# Substitutions at a nanobody interface with a DUF4242 domain

The surface that this nanobody covers on its target, a DUF4242 domain-containing protein from the PVC group, is formed by two helical segments, a short stretch of strand and the loops beside them. It mixes nonpolar phenylalanine, methionine and proline side chains with polar residues and accessible backbone.

Target sequence: MKAMAKFMCTHTLPAGKFSADQLRQFAQAAQQDPAVKGYRSFANLAEGKAVCVMEAANKDAVAAWFQKMGMPFDSITKVELEGERGTIQTA

Starting nanobody: EVQLLESGGGEVQPGGSLRLSCAASGFTFSYHVMHWYRQAPGKQREWVSTILAEGRHFYAESVKGRFTISRDNAKNTLYLQMSSLRAEDTAVYYCARFDFDKVMRIVWGQGTLVTVKP

This is the structural model for those sequences.
């Protein structure tokens, strides 16, 4: 088993044209993929903005996943720290 | 240069079937994820189905089990087989490709009208 890291991925999508149903099904497909898993996503589809945190062995696996799904991305950045409710932890 | 041309729309009774086609040109069709969208009168354009380059496919919940997306890469053609049609399926149907060049956008065809008689 390869060690998995978290990658923060930013997306600019066509405002109002990417549906919640579409996002839901793409997220479910990630859970079935051998190379990536979805960790957490945040989206405002009316504004065409999404942030997805993906688990994978490396950045290239995440990029390949989005290319396979036909989903554009602006950036993919390894997550070093994550915070929740005022608590910061190593990711 | 990229062109998408839909055909196969028409009038049909409830419970009927139609097959839509989308002829693609100006790009390497076999490398691209393709989509169907539809727009009912007075409503926003909505996602219907997606097919990946390798053939895996996804459907909006409202059409799952009734619609089948497929592609023929040798003919550069995308298909939507629609069955068990309902009045709420009445819409202009568009095939689409996402363009990831400098600004993310959707490349649309001209659309084909499907009318399911009440």

Residues are numbered sequentially along each chain, without an antibody numbering scheme. On the target, the site runs from strand residues T12 and L13 through a loop bearing P14, K17 and F18 to helical residues between D21 and A29. It also takes in the helical stretch F66 to M69 and the following loop, G70 to P72. The binder meets it with framework residues and all three complementarity-determining regions (CDRs).

Nothing here is measured in a laboratory: the structures and the outcomes both come from a prediction model. Each variant makes one substitution in the running best, initially the starting nanobody, and is compared with it.

## V103->G

V103->G, in CDR3, comes out ahead in the prediction. The valine has no steady contact with the target, and the glycine only grazes target T12. Elsewhere, binder W108 gains packing against target K17. Removing a branched side chain may let the loop settle more comfortably, which would make the benefit indirect. G103 is carried forward.

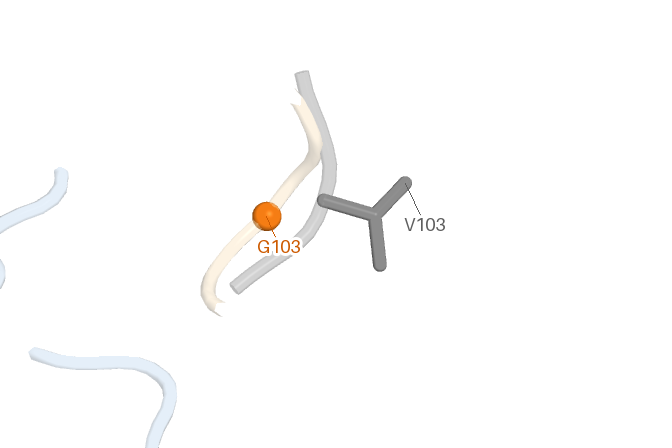
V103->G, with the old side chain in gray and the new residue in orange; target residues are blue in close-ups, but none is near enough to appear here. Each close-up shows one of several predicted models, with close polar atoms joined by dashes; the text counts only contacts that most of the models share.

## F98->L

With F98->L, also in CDR3, the variant comes out far behind in the prediction. The phenylalanine rests against target F18, whereas the leucine variant cannot be placed on the target with confidence. Leucine is hydrophobic but smaller and not flat, which suggests that this position needs the reach or shape of a ring. The binder keeps F98.

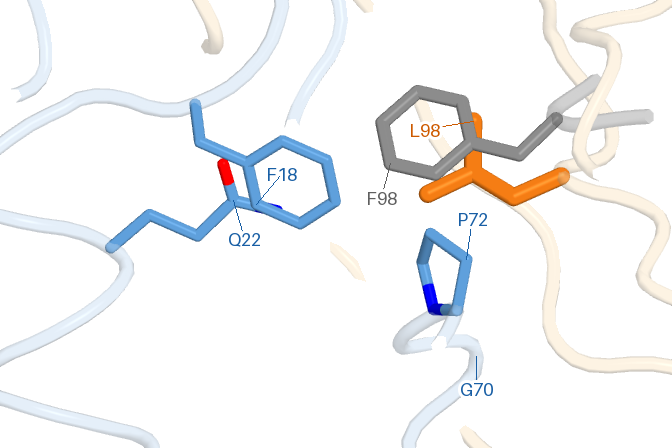
F98->L beside target F18, Q22, G70 and P72.

## M104->F

The CDR3 substitution M104->F comes out behind the running best in the prediction. Methionine lies against target P14 and P72; with phenylalanine, the model finds no reliable arrangement of the complex. Aromatic rings often pack well on proline, but a rigid, bulky group may be hard to accommodate at this point in the loop. The substitution is not kept.

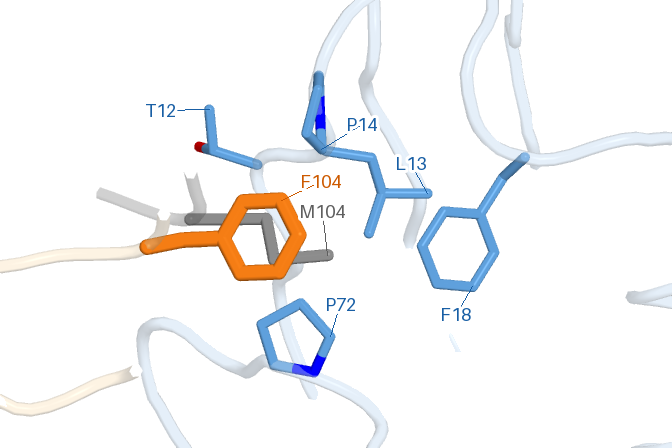
M104->F with target T12, L13, P14, F18 and P72.

## F100->M

In the prediction, F100->M comes out ahead. This CDR3 position covers target G70, M71 and P72 both before and after the change, while binder F98 gains a contact with target P14. A flexible methionine plausibly follows the contour of the target loop better than a ring does, and may leave its neighbours room to adjust. The running best now carries V103->G/F100->M.

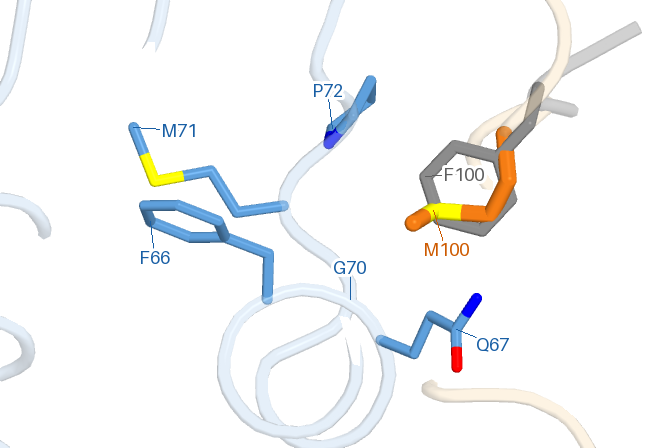
F100->M against target F66, Q67, G70, M71 and P72.

## H35->S

H35->S, in CDR1, leaves the variant far behind in the prediction. The histidine only brushes target Q22, yet the serine variant has no dependable binding pose. So slight a contact does not explain the result. Histidine may support neighbouring binder side chains or fill space that serine leaves empty. H35 stays.

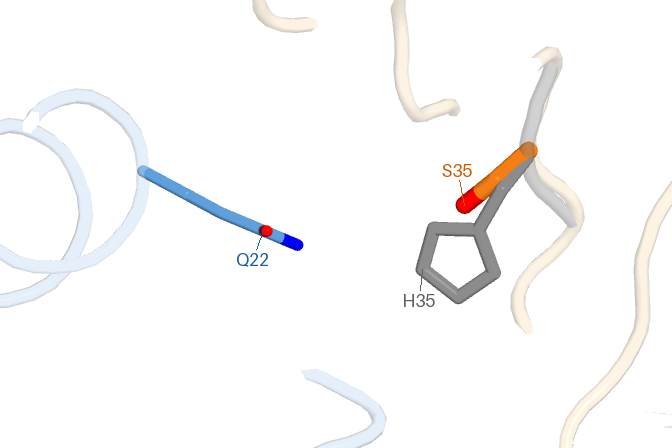
H35->S near target Q22, with the variant laid onto the earlier design's pose.

## F58->I

The variant carrying F58->I in CDR2 comes out far behind in the prediction. The phenylalanine contacts target F26, A29 and M69, spanning a nonpolar patch shared by the two helical segments. With isoleucine, the placement of the binder becomes uncertain. A shorter, branched side chain probably cannot cover the same patch, and F58 is retained.

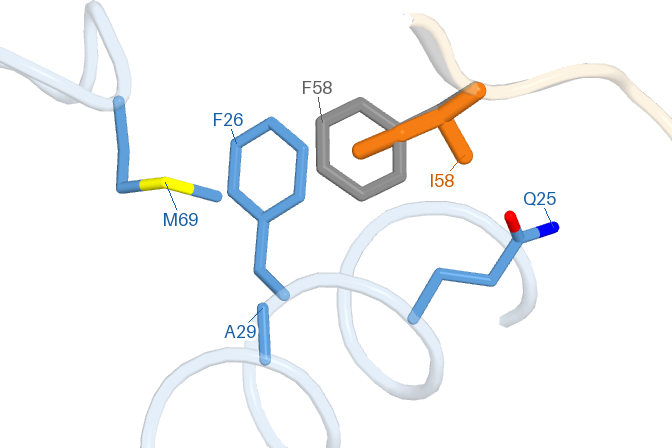
F58->I superimposed on the earlier design's pose, with target Q25, F26, A29 and M69.

## R56->I

R56->I, another CDR2 substitution, comes out behind in the prediction. The arginine sits near target K68, bringing like charges together. Isoleucine removes that repulsion but makes only glancing contact with the lysine, and binder F98 loses packing against target P72. Any electrostatic relief thus appears to be outweighed, perhaps by a small shift in how the binder sits. The running best keeps R56.

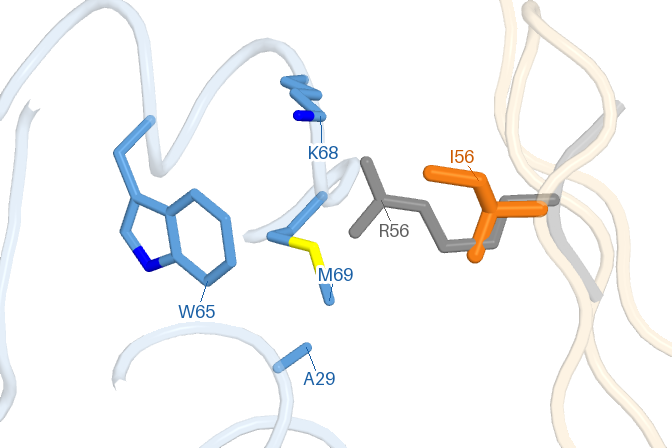
R56->I with target A29, W65, K68 and M69.

## V33->T

The prediction puts V33->T, in CDR1, far behind the running best. Valine sits against target G70, and the threonine variant yields no trustworthy pose. The two side chains have nearly the same shape, but threonine exchanges a methyl group for a hydroxyl. A likely cost is the burial of that hydroxyl without a hydrogen-bonding partner. V33 remains.

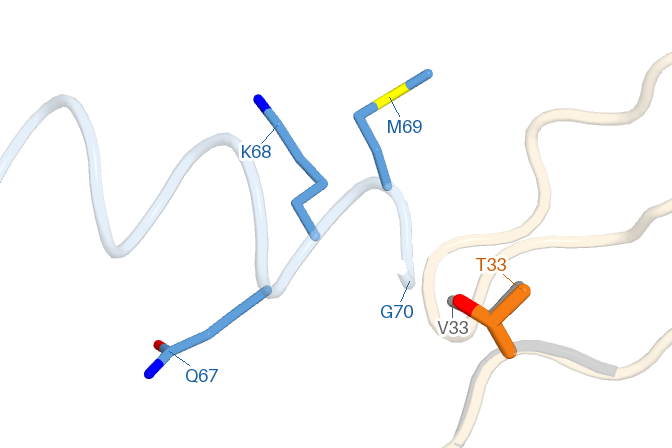
V33->T laid onto the earlier design's pose, beside target Q67, K68, M69 and G70.

## D99->E

D99->E, in CDR3, comes out about level in the prediction. Aspartate and glutamate alike make only marginal contact with target P72. The substitution preserves the negative charge, and the extra methylene group seems neither to find a partner nor to cause crowding. The running best is unchanged and retains D99.

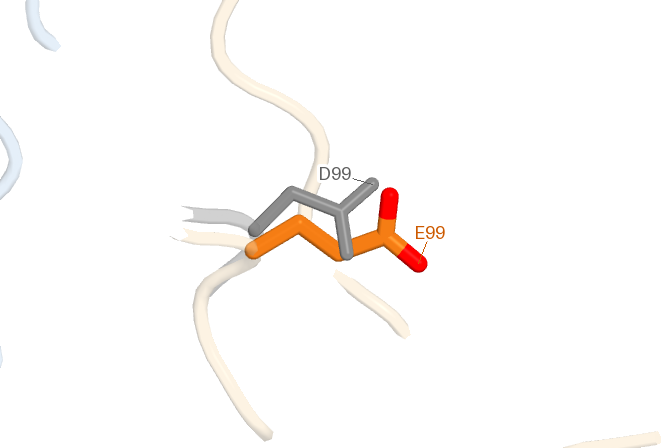
D99->E, with no target residue close enough to be drawn.

## F58->L

With F58->L, the variant falls far behind in the prediction. The CDR2 ring that lies against target F26, A29 and M69 is gone, and the model no longer positions the binder confidently. Leucine branches further from the backbone than isoleucine yet also fares poorly, so the shared problem is probably the loss of the broad aromatic surface. F58 again stays.

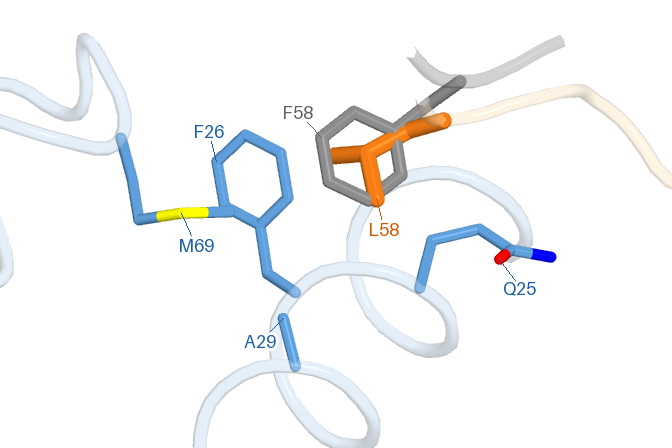
F58->L facing target Q25, F26, A29 and M69.

## M100->W

M100->W comes out far behind in the prediction. The CDR3 methionine lies along target G70, M71 and P72, whereas the tryptophan variant has no well-defined pose. Together with the earlier preference for methionine over phenylalanine, this suggests that the space beside the target loop suits a slender chain and cannot easily admit a fused ring system. M100 is kept.

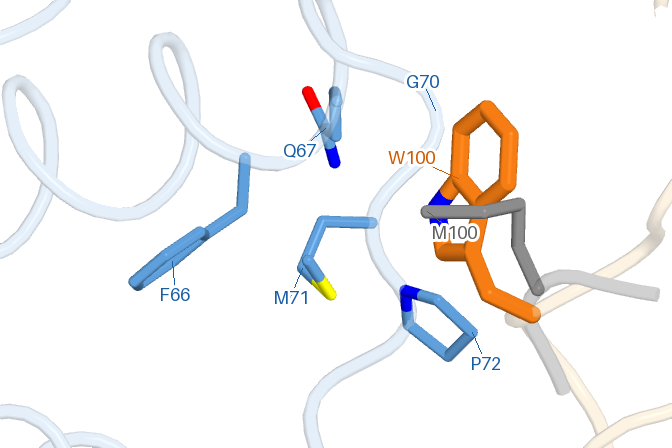
M100->W alongside target F66, Q67, G70, M71 and P72.

## H35->K

In the prediction, the CDR1 substitution H35->K comes out far behind. Histidine's faint contact with target Q22 again offers little explanation for the loss of a reliable pose. Since neither a small polar residue nor a long cationic one replaces it, the compact ring may have a structural role in the binding face. The variant is set aside.

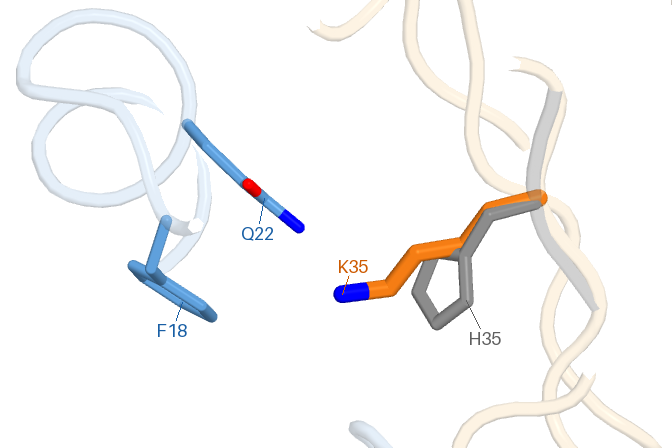
H35->K overlaid on the earlier design's pose, with target F18 and Q22.

## M104->G

The variant with M104->G comes out far ahead in the prediction. Before the change, the CDR3 methionine contacts target T12, L13, P14 and P72. Glycine gives up that side-chain packing and forms a backbone-to-backbone hydrogen bond with target T12. With glycines at both 103 and 104, the binder loop can presumably draw close enough to pair with the target strand. The running best becomes V103->G/F100->M/M104->G.

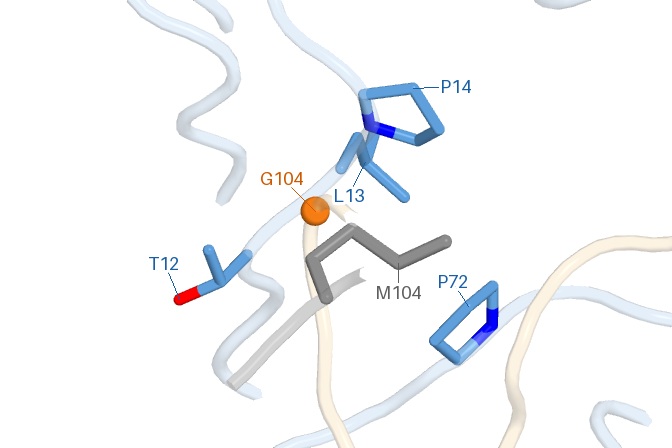
M104->G next to target T12, L13, P14 and P72.

## M100->I

M100->I comes out behind the new running best in the prediction. The CDR3 methionine now reaches target Q67 as well as G70, M71 and P72, while isoleucine retains only the contact with target G70. The two residues are similar in volume and both nonpolar, so the difference probably lies in the reach of methionine's unbranched chain. M100 remains in place.

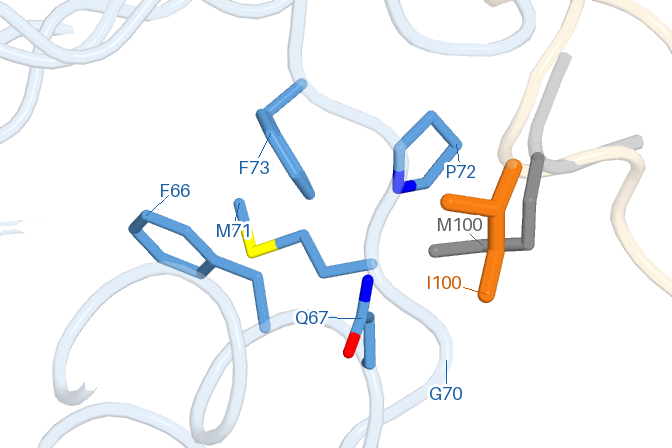
M100->I with target F66, Q67, G70, M71, P72 and F73.

## G104->F

The prediction places G104->F far behind. Phenylalanine packs against target L13, P14 and P72, but the backbone hydrogen bond from CDR3 to target T12 disappears. Binder framework residues Y37 and R45 also lose their packing on target K17, as does binder F98 on target P14. The ring seems to gain local contacts at the expense of the wider fit, in keeping with its earlier result against methionine. G104 is retained.

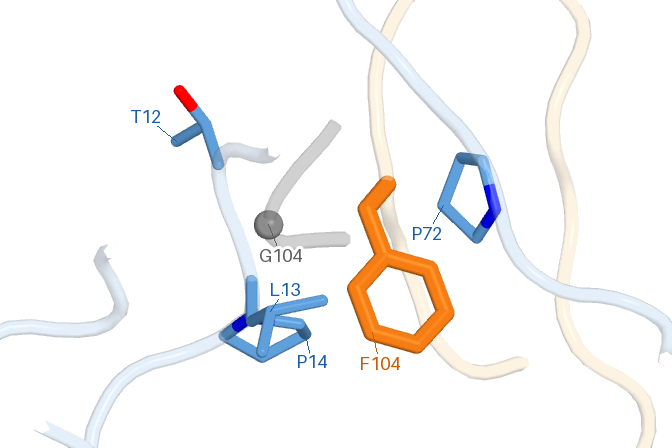
G104->F beside target T12, L13, P14 and P72.

## G104->K

At the same position, G104->K comes out behind in the prediction. Lysine replaces the backbone hydrogen bond to target T12 with packing on that residue and a salt bridge to target D74. Binder R56 also gains contact with target A29. These additions and lysine's flexibility may explain why it costs less than phenylalanine, but they apparently do not match the backbone pairing. G104 stays.

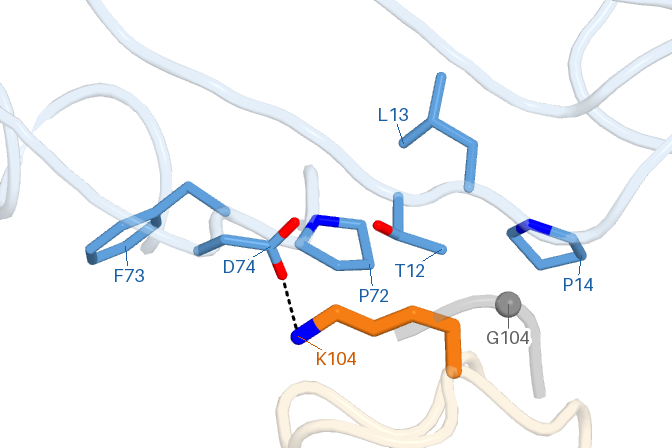
G104->K among target T12, L13, P14, P72, F73 and D74.

## H35->S in the G104 background

Made in a running best that now includes G104, H35->S again comes out far behind in the prediction. As before, the CDR1 histidine scarcely reaches target Q22, and the serine variant cannot be placed reliably. The contacts leave this unexplained, but the new CDR3 hydrogen bond does not appear to make the histidine dispensable. H35 is kept.

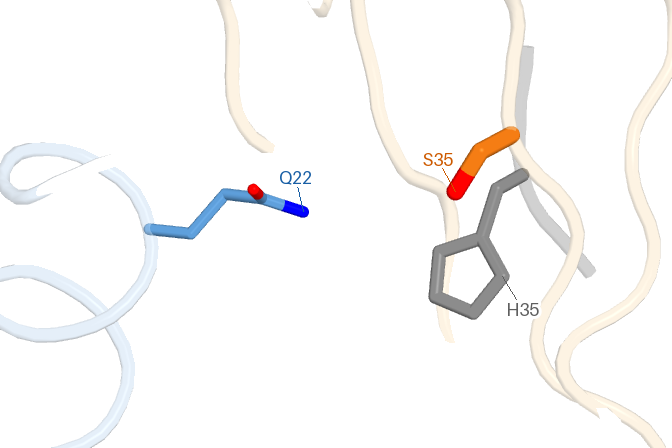
H35->S shown with target Q22.

## V103->G/F100->M/M104->G and the preferences of the target

The best design overall carries V103->G/F100->M/M104->G, all in CDR3. It comes out far ahead of the starting nanobody in the prediction, and its interface is modelled with confidence.

Final nanobody: EVQLLESGGGEVQPGGSLRLSCAASGFTFSYHVMHWYRQAPGKQREWVSTILAEGRHFYAESVKGRFTISRDNAKNTLYLQMSSLRAEDTAVYYCARFDMDKGGRIVWGQGTLVTVKP

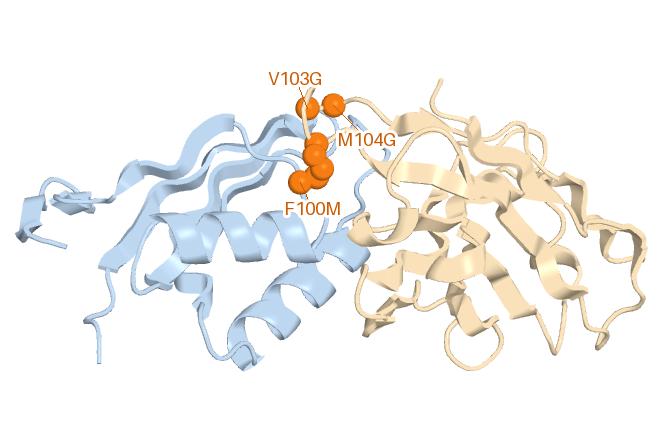
The whole final complex, with the target in pale blue, the binder in pale orange and the side chains that differ from the start as orange spheres.

The predictions favor a binder whose nonpolar side chains are closely matched in shape to the target. Phenylalanine is preferred at binder position 58, over target Q25, F26, A29 and M69, and at 98, against target P14, F18 and P72. Position 100 does best with a long, unbranched methionine along target Q67 and G70 to P72, and position 33 with a nonpolar valine beside target M69 and G70. Near the target strand, glycine is favored at 103 and 104, with the backbone of 104 bonding to target T12. Binder H35 and, less strongly, R56 are preferred to the replacements tried, although their direct contacts would not suggest it, while position 99 accepts either acidic residue.

Positions that are not varied complete the modelled interface. Binder Y37, R45, I106 and W108 gather around target K17, binder W47 covers target D21 and Q22, and binder L52 meets target K68 and M69. The binder's Y59 and E61 add backbone hydrogen bonds to target Q25 and D21, respectively.

The predictions disfavor smaller aliphatic replacements for the binder's rings at 58 and 98, a hydroxyl at 33, serine or lysine at 35, isoleucine at 56, and an aromatic or β-branched residue at 100. At 104 they disfavor large side chains, even those that add packing or a salt bridge, because this part of the target appears to be better met by the binder's backbone.